# Shaping a minibinder against a MerR family regulator

The target is a bacterial transcriptional regulator of the MerR family, possibly a single domain of it. The binder is a 71-residue miniprotein with three helices. All structures and binding changes described here come from computer prediction, not measurement.

Target sequence: MAKRIDPERPVYPIGVVAELTGIKPQTLRIYEENGLITPSRSSKNRRLYSNNDVEKIEYLYYLTQIRKVGIRGVKVILEILDQIPEEQRQRIMSAVVEKGGNHKEDGK

Starting binder: QEFIEELEQLFRQNPYIYRRLQRRVDERARRRGGGGSRRRRRRIFRRILRRFVDEMREVLEDYLEEEEEEQ

Backbone model:
Amino acid sequence: MAKRIDPERPVYPIGVVAELTGIKPQTLRIYEENGLITPSRSSKNRRLYSNNDVEKIEYLYYLTQIRKVGIRGVKVILEILDQIPEEQRQRIMSAVVEKGGNHKEDGK
Amino acid sequence: QEFIEELEQLFRQNPYIYRRLQRRVDERARRRGGGGSRRRRRRIFRRILRRFVDEMREVLEDYLEEEEEEQ
């Protein structure tokens, strides 16, 4: 039986997250500085992100860069999302990112 | 140590991450102006994994140590 990684386990350094998402490390640091995401730190004090963190980062990118929501608006959205069950929250974040290309990304 | 195979196995355990990795391979293959052979795509894939191993060596060492303790 293959062992599966806990989706909250921090495993990805910032450089790996940037490659997987296409989001610049500077943007990832801005999200952290504004309290939108809180990565763990390794024993050598490097930022480590979990699988759940990567999905949240993509949602943050969608809100800030695609939908042009300002940081204060994003914080309100996250506060609202915190009030619903985690499973439903994850579905909302995943669905919005996956559907975001319909009006602009059909040919790409 | 290489850790390439271990990292690939780790990524395969998470279909979401593995799909994103495949997307990156596709993007790099398209930049070269074509759909390339499976050999070329595998080479691109391995190059990306090598870079990730360099970044993730500490995490991989900790993960493998935990597996040994569970045996």
């Amino acid at each position: 039986m293959a062992k599966r990684i806990d989706p909250e386990r921090p495993v990805y350094p910032i450089g790996v997250v940037a490659e997987l998402t296409g989001i610049k490390p500077q943007t990832l640091r801005i999200y952290e500085e504004n309290g939108l995401i809180t990565p763990s730190r390794s024993s050598k004090n490097r930022r480590l992100y979990s699988n759940n963190d990567v999905e949240k980062i993509e949602y943050l990118y969608y809100l800030t860069q695609i939908r042009k929501v300002g940081i204060r608006g994003v914080k309100v959205i996250l506060e609202i999302l915190d009030q619903i069950p985690e499973e439903q929250r994850q579905r909302i974040m995943s669905a919005v990112v996956e559907k975001g290309g319909n009006h602009k990304e059909d040919g790409k | 140590q290489e850790f390439i195979e271990e990292l690939e196995q780790l990524f395969r355990q998470n279909p979401y991450i593995y799909r994103r990795l495949q997307r990156r391979v596709d993007e790099r293959a398209r930049r070269r102006g074509g759909g390339g052979s499976r050999r070329r795509r595998r080479r691109i894939f391995r190059r990306i994994l090598r870079r990730f191993v360099d970044e993730m060596r500490e995490v991989l060492e900790d993960y493998l140590e935990e597996e040994e303790e569970e045996q």

The site includes the target's N-terminal stretch (M1 to I5), a loop carrying V11, Y12 and P13, and a helix carrying V16, E19 and L20, along with K44, R46 and nearby residues. Each mutant is built from, and compared with, the best design so far, called the reference.

## Helix 3 and the nonpolar surface

Binder Y63, in helix 3, packs on target I5. What does Y63I do?

Result: It is predicted to be beneficial, and this mutant becomes the reference. I63 packs on target M1 as well as I5, while binder E66 gains a salt bridge to target K3 and binder E67 packs on that lysine. A smaller aliphatic side chain may let the target's N terminus settle closer.

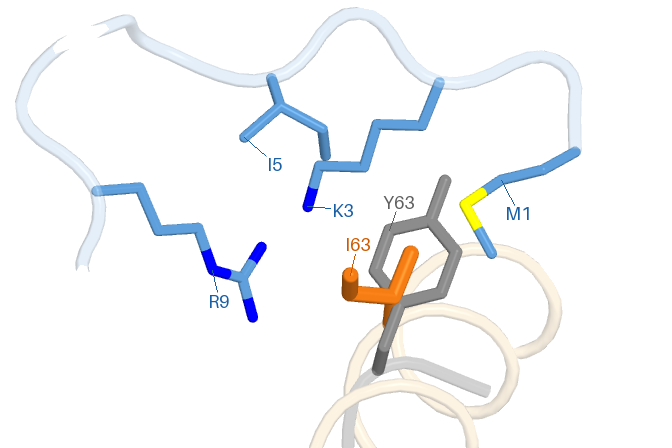
Y63I beside target M1, K3, I5 and R9, with the old side chain gray, the new one orange and target residues blue. These views use one predicted model apiece and draw its polar contacts as dashes; the text follows the consensus of the predictions, so the two can differ.

Binder L10 and F11 pack on target I5 and Y12, respectively. Binder R51 forms a salt bridge with target E19, and binder E55 rests on target V16. What follows from L10V, F11I, R51Q and E55R together?

Result: Computed binding goes down sharply. The model cannot place this binder reliably. Smaller nonpolar side chains and altered charges could both contribute, but their effects cannot be separated.

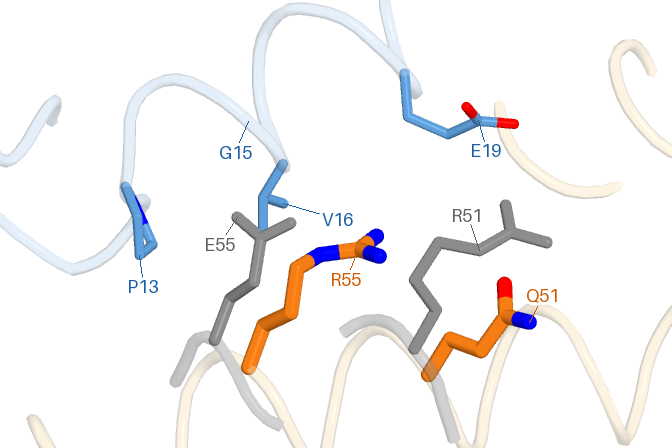
E55R and R51Q, laid onto the earlier design's pose, near target P13, G15, V16 and E19.

Binder F52, in helix 3, lies against target V16, E19 and L20. How does F52E fare?

Result: This mutation alone is predicted to be severely damaging, leaving no trustworthy pose. Glutamate probably fails to cover the nonpolar V16 and L20, and it would bring a negative charge next to target E19.

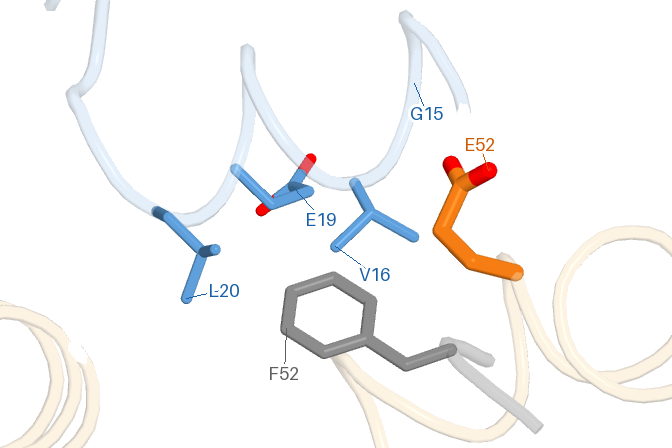
F52E with target G15, V16, E19 and L20.

## Charged contacts across the site

Binder Y16 packs on target E55 and V97. Binder R51 and E58 pair with target E19 and K44, and binder I63 covers target M1 and I5. What happens with Y16K, R51H, E58Q and I63W?

Result: The mutant is predicted to bind worse. K16 gains a salt bridge to target E55 and a hydrogen bond to target S94. However, H51 has no lasting contact, Q58 only grazes K44, W63 scarcely reaches target K3 and R9, and binder E66 loses its bridge to K3. The losses apparently outweigh the gains.

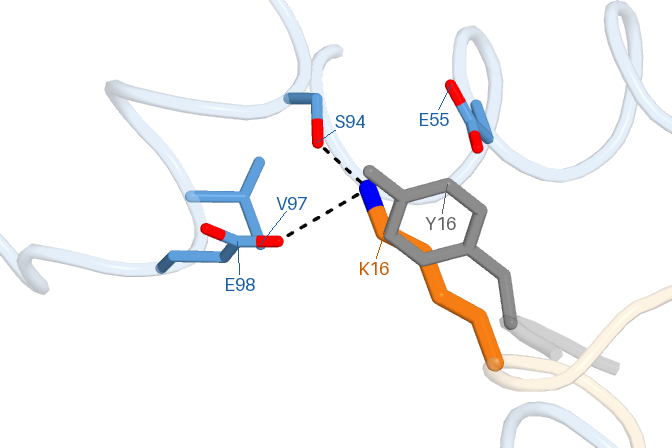
Y16K among target E55, S94, V97 and E98.

Binder R51 makes its salt bridge to target E19 from helix 3. What about R51K alone?

Result: The change is predicted to be neutral, so the reference stays. K51 only brushes E19, while binder R20 gains hydrogen bonds to the backbone of target L20 and T21. Those bonds may compensate, or the bridge may be dispensable because binder R24 and R28 also pair with E19.

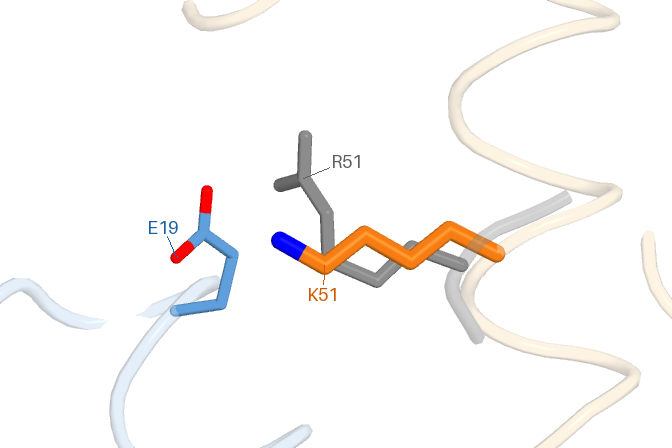
R51K next to target E19.

Binder R20 pairs with target E58. In helix 3, L64 packs on target M1, E66 bridges target K3 and R9, and E67 packs on M1 and K3 while hydrogen bonding to the backbone of target A2 and K3. Where do R20F, L64N, E66R and E67W lead?

Result: The set is predicted to be strongly deleterious, and no dependable pose emerges. Placing R66 opposite positive target residues is one plausible cause, though the other mutations also remove contacting side chains.

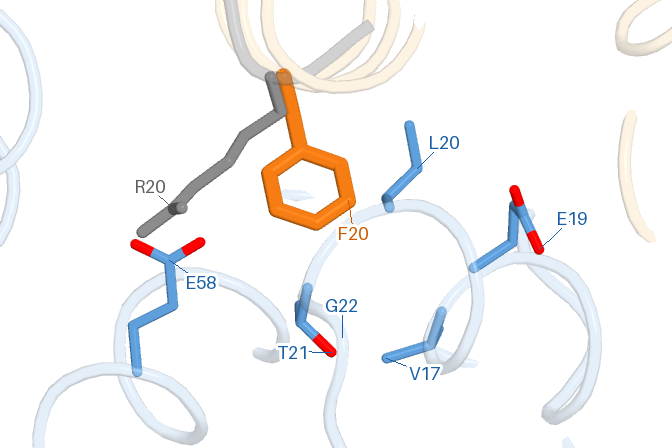
R20F, laid onto the earlier design's pose, near target V17, E19, L20, T21, G22 and E58.

## The middle of helix 3 and its surroundings

Binder E55 packs on target V16, and binder L60 only skims target M1. What is the effect of E55L with L60W?

Result: The pair is predicted to bind far worse. L55 still packs on V16, W60 reaches target I5, and binder L10 and Y16 gain contacts. Yet binder Q13 loses its hydrogen bond to the target K3 backbone, binder R28 its bridge to target E19, and binder M56 its packing on target P13. Such scattered changes suggest that the binder shifts on the site.

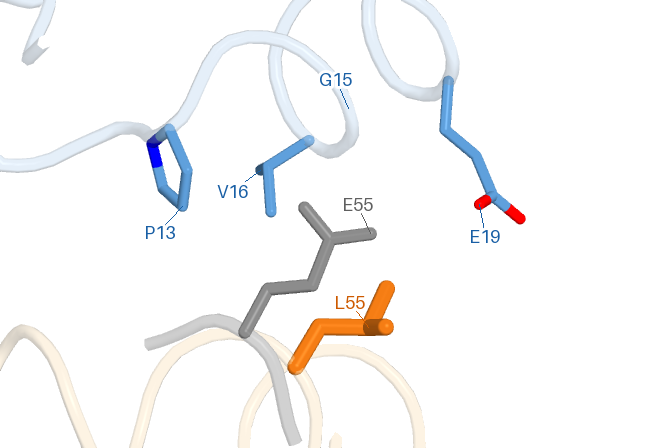
E55L beside target P13, G15, V16 and E19.

Binder E58 and E70 form salt bridges with target K44 and K3, respectively. How do E58D and E70I compare with the reference?

Result: They are predicted to be tolerated, with no clear gain, and are not kept. D58 makes only slight contact with target K44 and R46, I70 packs on K3, and binder E66 loses its bridge to K3. These salt bridges seem to contribute little.

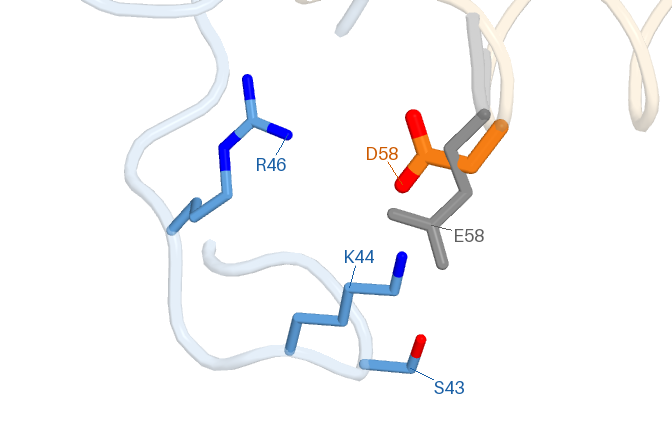
E58D near target S43, K44 and R46.

Binder E55 sits on target V16, while binder E67 contacts target M1, A2 and K3. What comes of E55D with E67A?

Result: Computed binding goes down. D55 is only loosely in touch with target P13, V16 and R46, A67 hardly meets K3, and the bridge from binder E66 to K3 disappears. Either shortening could be responsible, although alanine clearly offers the target's N terminus little to hold.

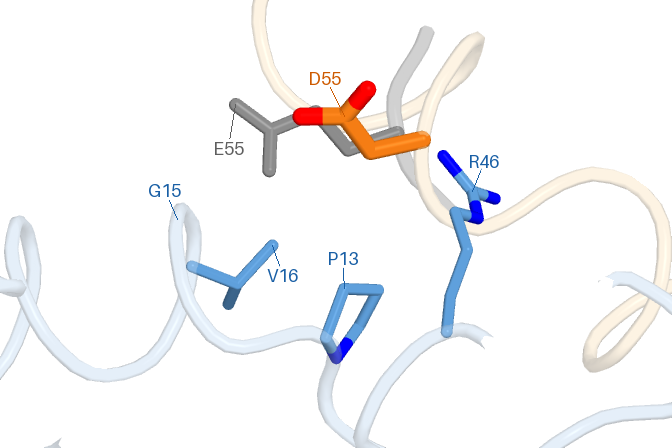
E55D with target P13, G15, V16 and R46.

Across in helix 2, binder I17 packs on target Y12, L20 and V54. What does I17V change?

Result: Predicted binding stays about the same, and isoleucine remains. V17 keeps only the contact with L20, which suggests that this position need not be completely filled.

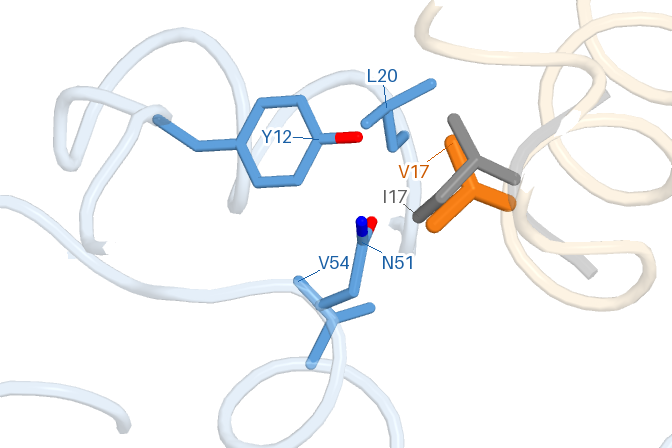
I17V among target Y12, L20, N51 and V54.

Binder E55 touches target V16, and binder E66 pairs with target K3 and R9. What if they become E55Y and E66Y?

Result: The combination is predicted to be highly damaging. Y55 packs on target G15 and V16, and binder I63 gains target V11, but Y66 finds no stable partner. Binder E67 and E70 also lose their contacts with K3. A looser hold on the N terminus, bulk at position 55, or both may explain the drop.

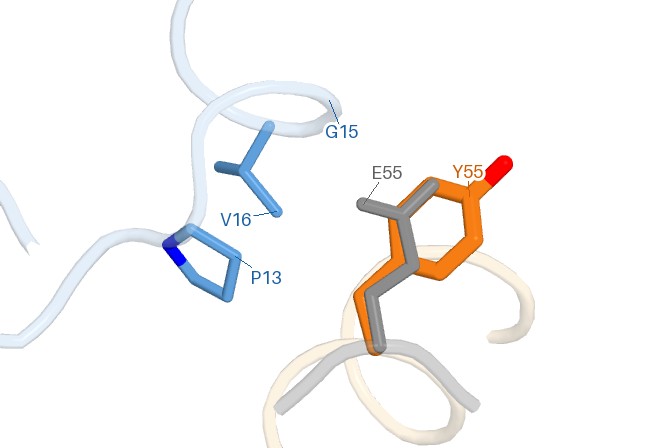
E55Y against target P13, G15 and V16.

## The rim and the target's N terminus

Binder N14, in a loop, packs on and hydrogen bonds to target N51. Binder R31 and I48 have no consistent target contact, and binder E67 holds target M1, A2 and K3. What do N14S, R31E, I48L and E67Q do together?

Result: The mutant is predicted to bind better and becomes the reference, carrying all four mutations forward. L48 now packs on target E19 and Q67 packs on K3, whereas S14 only grazes N51, E31 stays off the target, and binder E66 loses its bridge to K3. The new packing by L48 may help, but no mutant isolates it.

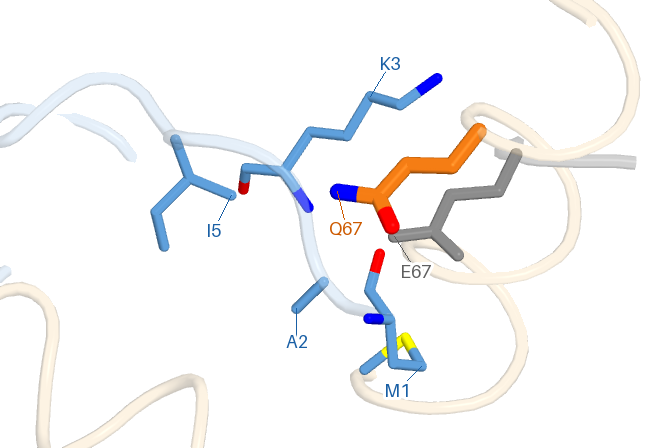
E67Q beside target M1, A2, K3 and I5.

Binder F11 packs on target Y12, and binder F52 on target V16 and E19. Binder E58 bridges target K44, while binder E70 lightly touches target K3. How do F11A, F52W, E58K and E70A fare?

Result: Computed binding falls steeply, and the binder's placement becomes uncertain. A11 removes an aromatic contact, W52 may be too large, and K58 would face another lysine. Any of these could contribute.

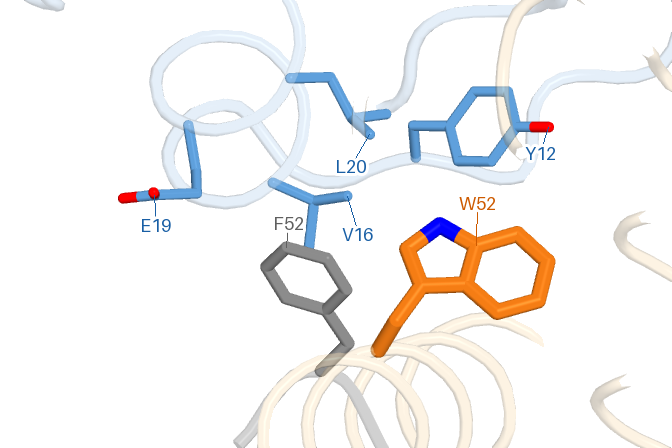
F52W, laid onto the earlier design's pose, with target Y12, V16, E19 and L20.

Binder L21, in helix 2, packs on target L20, and binder Q67 on target K3. What happens with L21M and Q67I?

Result: The pair is predicted to be deleterious. M21 retains L20 and binder I17 gains target Y12, but I67 scarcely contacts target M1 and K3, and binder E58 loses its bridge to target K44. As with A67, the N terminus may miss a long polar partner, though neither mutant tests this alone.

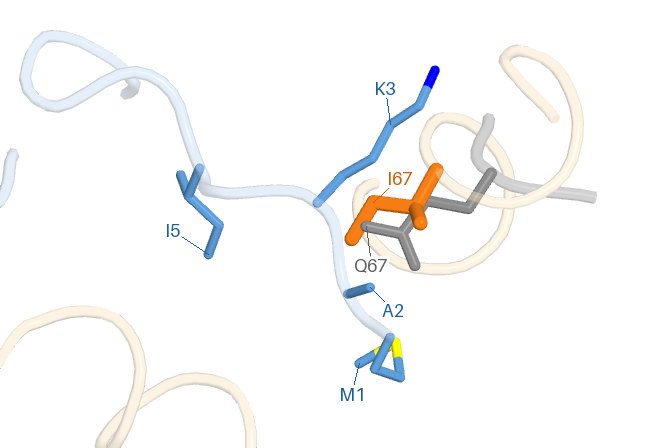
Q67I near target M1, A2, K3 and I5.

## Around target Y12, P13 and R46

Binder V53 makes no regular contact with the target, and binder E55 packs on target V16. What do V53A and E55D give?

Result: They are predicted to be advantageous, and both enter the reference. D55 packs on target P13 and V16 and engages target R46 through a salt bridge and a backbone hydrogen bond. A53 stays off the target, and binder I17 loses target L20. A short acid seems to suit this spot, but E55D appeared in a poorer mutant alongside E67A, so any benefit may depend on the accompanying residues.

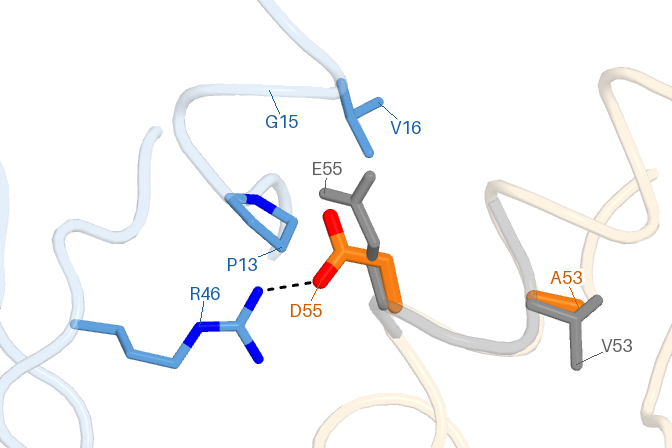
E55D and V53A with target P13, G15, V16 and R46.

Binder I17 now packs on target Y12 and V54. How does I17M perform?

Result: It is predicted to be neutral and is not adopted. M17 keeps both contacts, and binder F11 gains packing on target L20. Together with I17V, this suggests that several nonpolar shapes fit here.

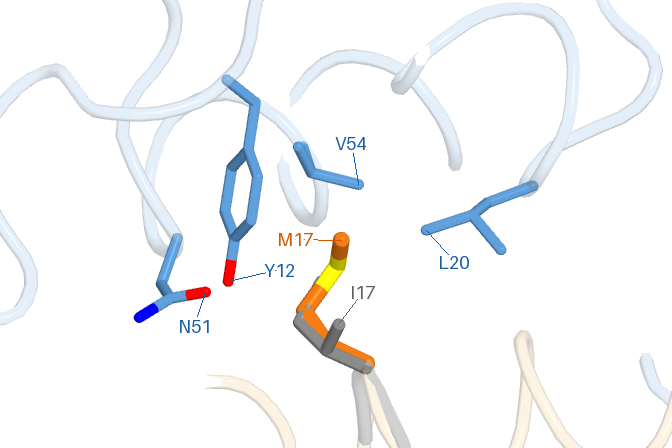
I17M among target Y12, L20, N51 and V54.

## The complete interface

The best design carries N14S, R31E, I48L, V53A, E55D, Y63I and E67Q. It is predicted to bind far better than the starting binder, with a confidently modelled interface.

Final binder: QEFIEELEQLFRQSPYIYRRLQRRVDERARERGGGGSRRRRRRIFRRLLRRFADDMREVLEDILEEQEEEQ

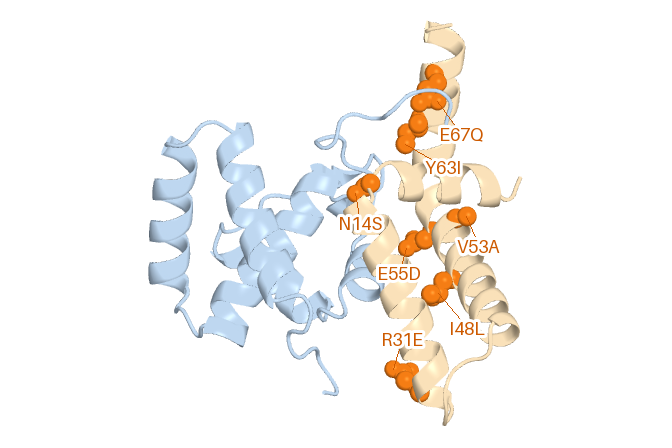
The final complex, with the target pale blue, the binder pale orange and side chains that differ from the start as orange spheres.

## What this target wants

The predictions favor a nonpolar center. Binder F52 covers target V16 and L20, supported by binder F11, L21, M56 and V59 on the target's V11 to L20 stretch. Binder position 17 accepts isoleucine, valine or methionine. At binder position 63, beside the target's N terminus, isoleucine is favored over tyrosine.

Around this center, the best design matches charges: binder R24, R28 and R51 face target E19, binder R20 faces target E58, and binder D55 and E66 face target R46 and R9. A long polar residue at binder position 67 appears to suit the target's A2 and K3 backbone. Binder positions 51, 58 and 70 allow some variation.

The predictions argue most directly against an acid at binder position 52. With less certainty, because these mutations came in groups, they also disfavor shrinking binder F11, enlarging binder F52, placing leucine, tyrosine or arginine at binder position 55, and removing the acid at binder position 66.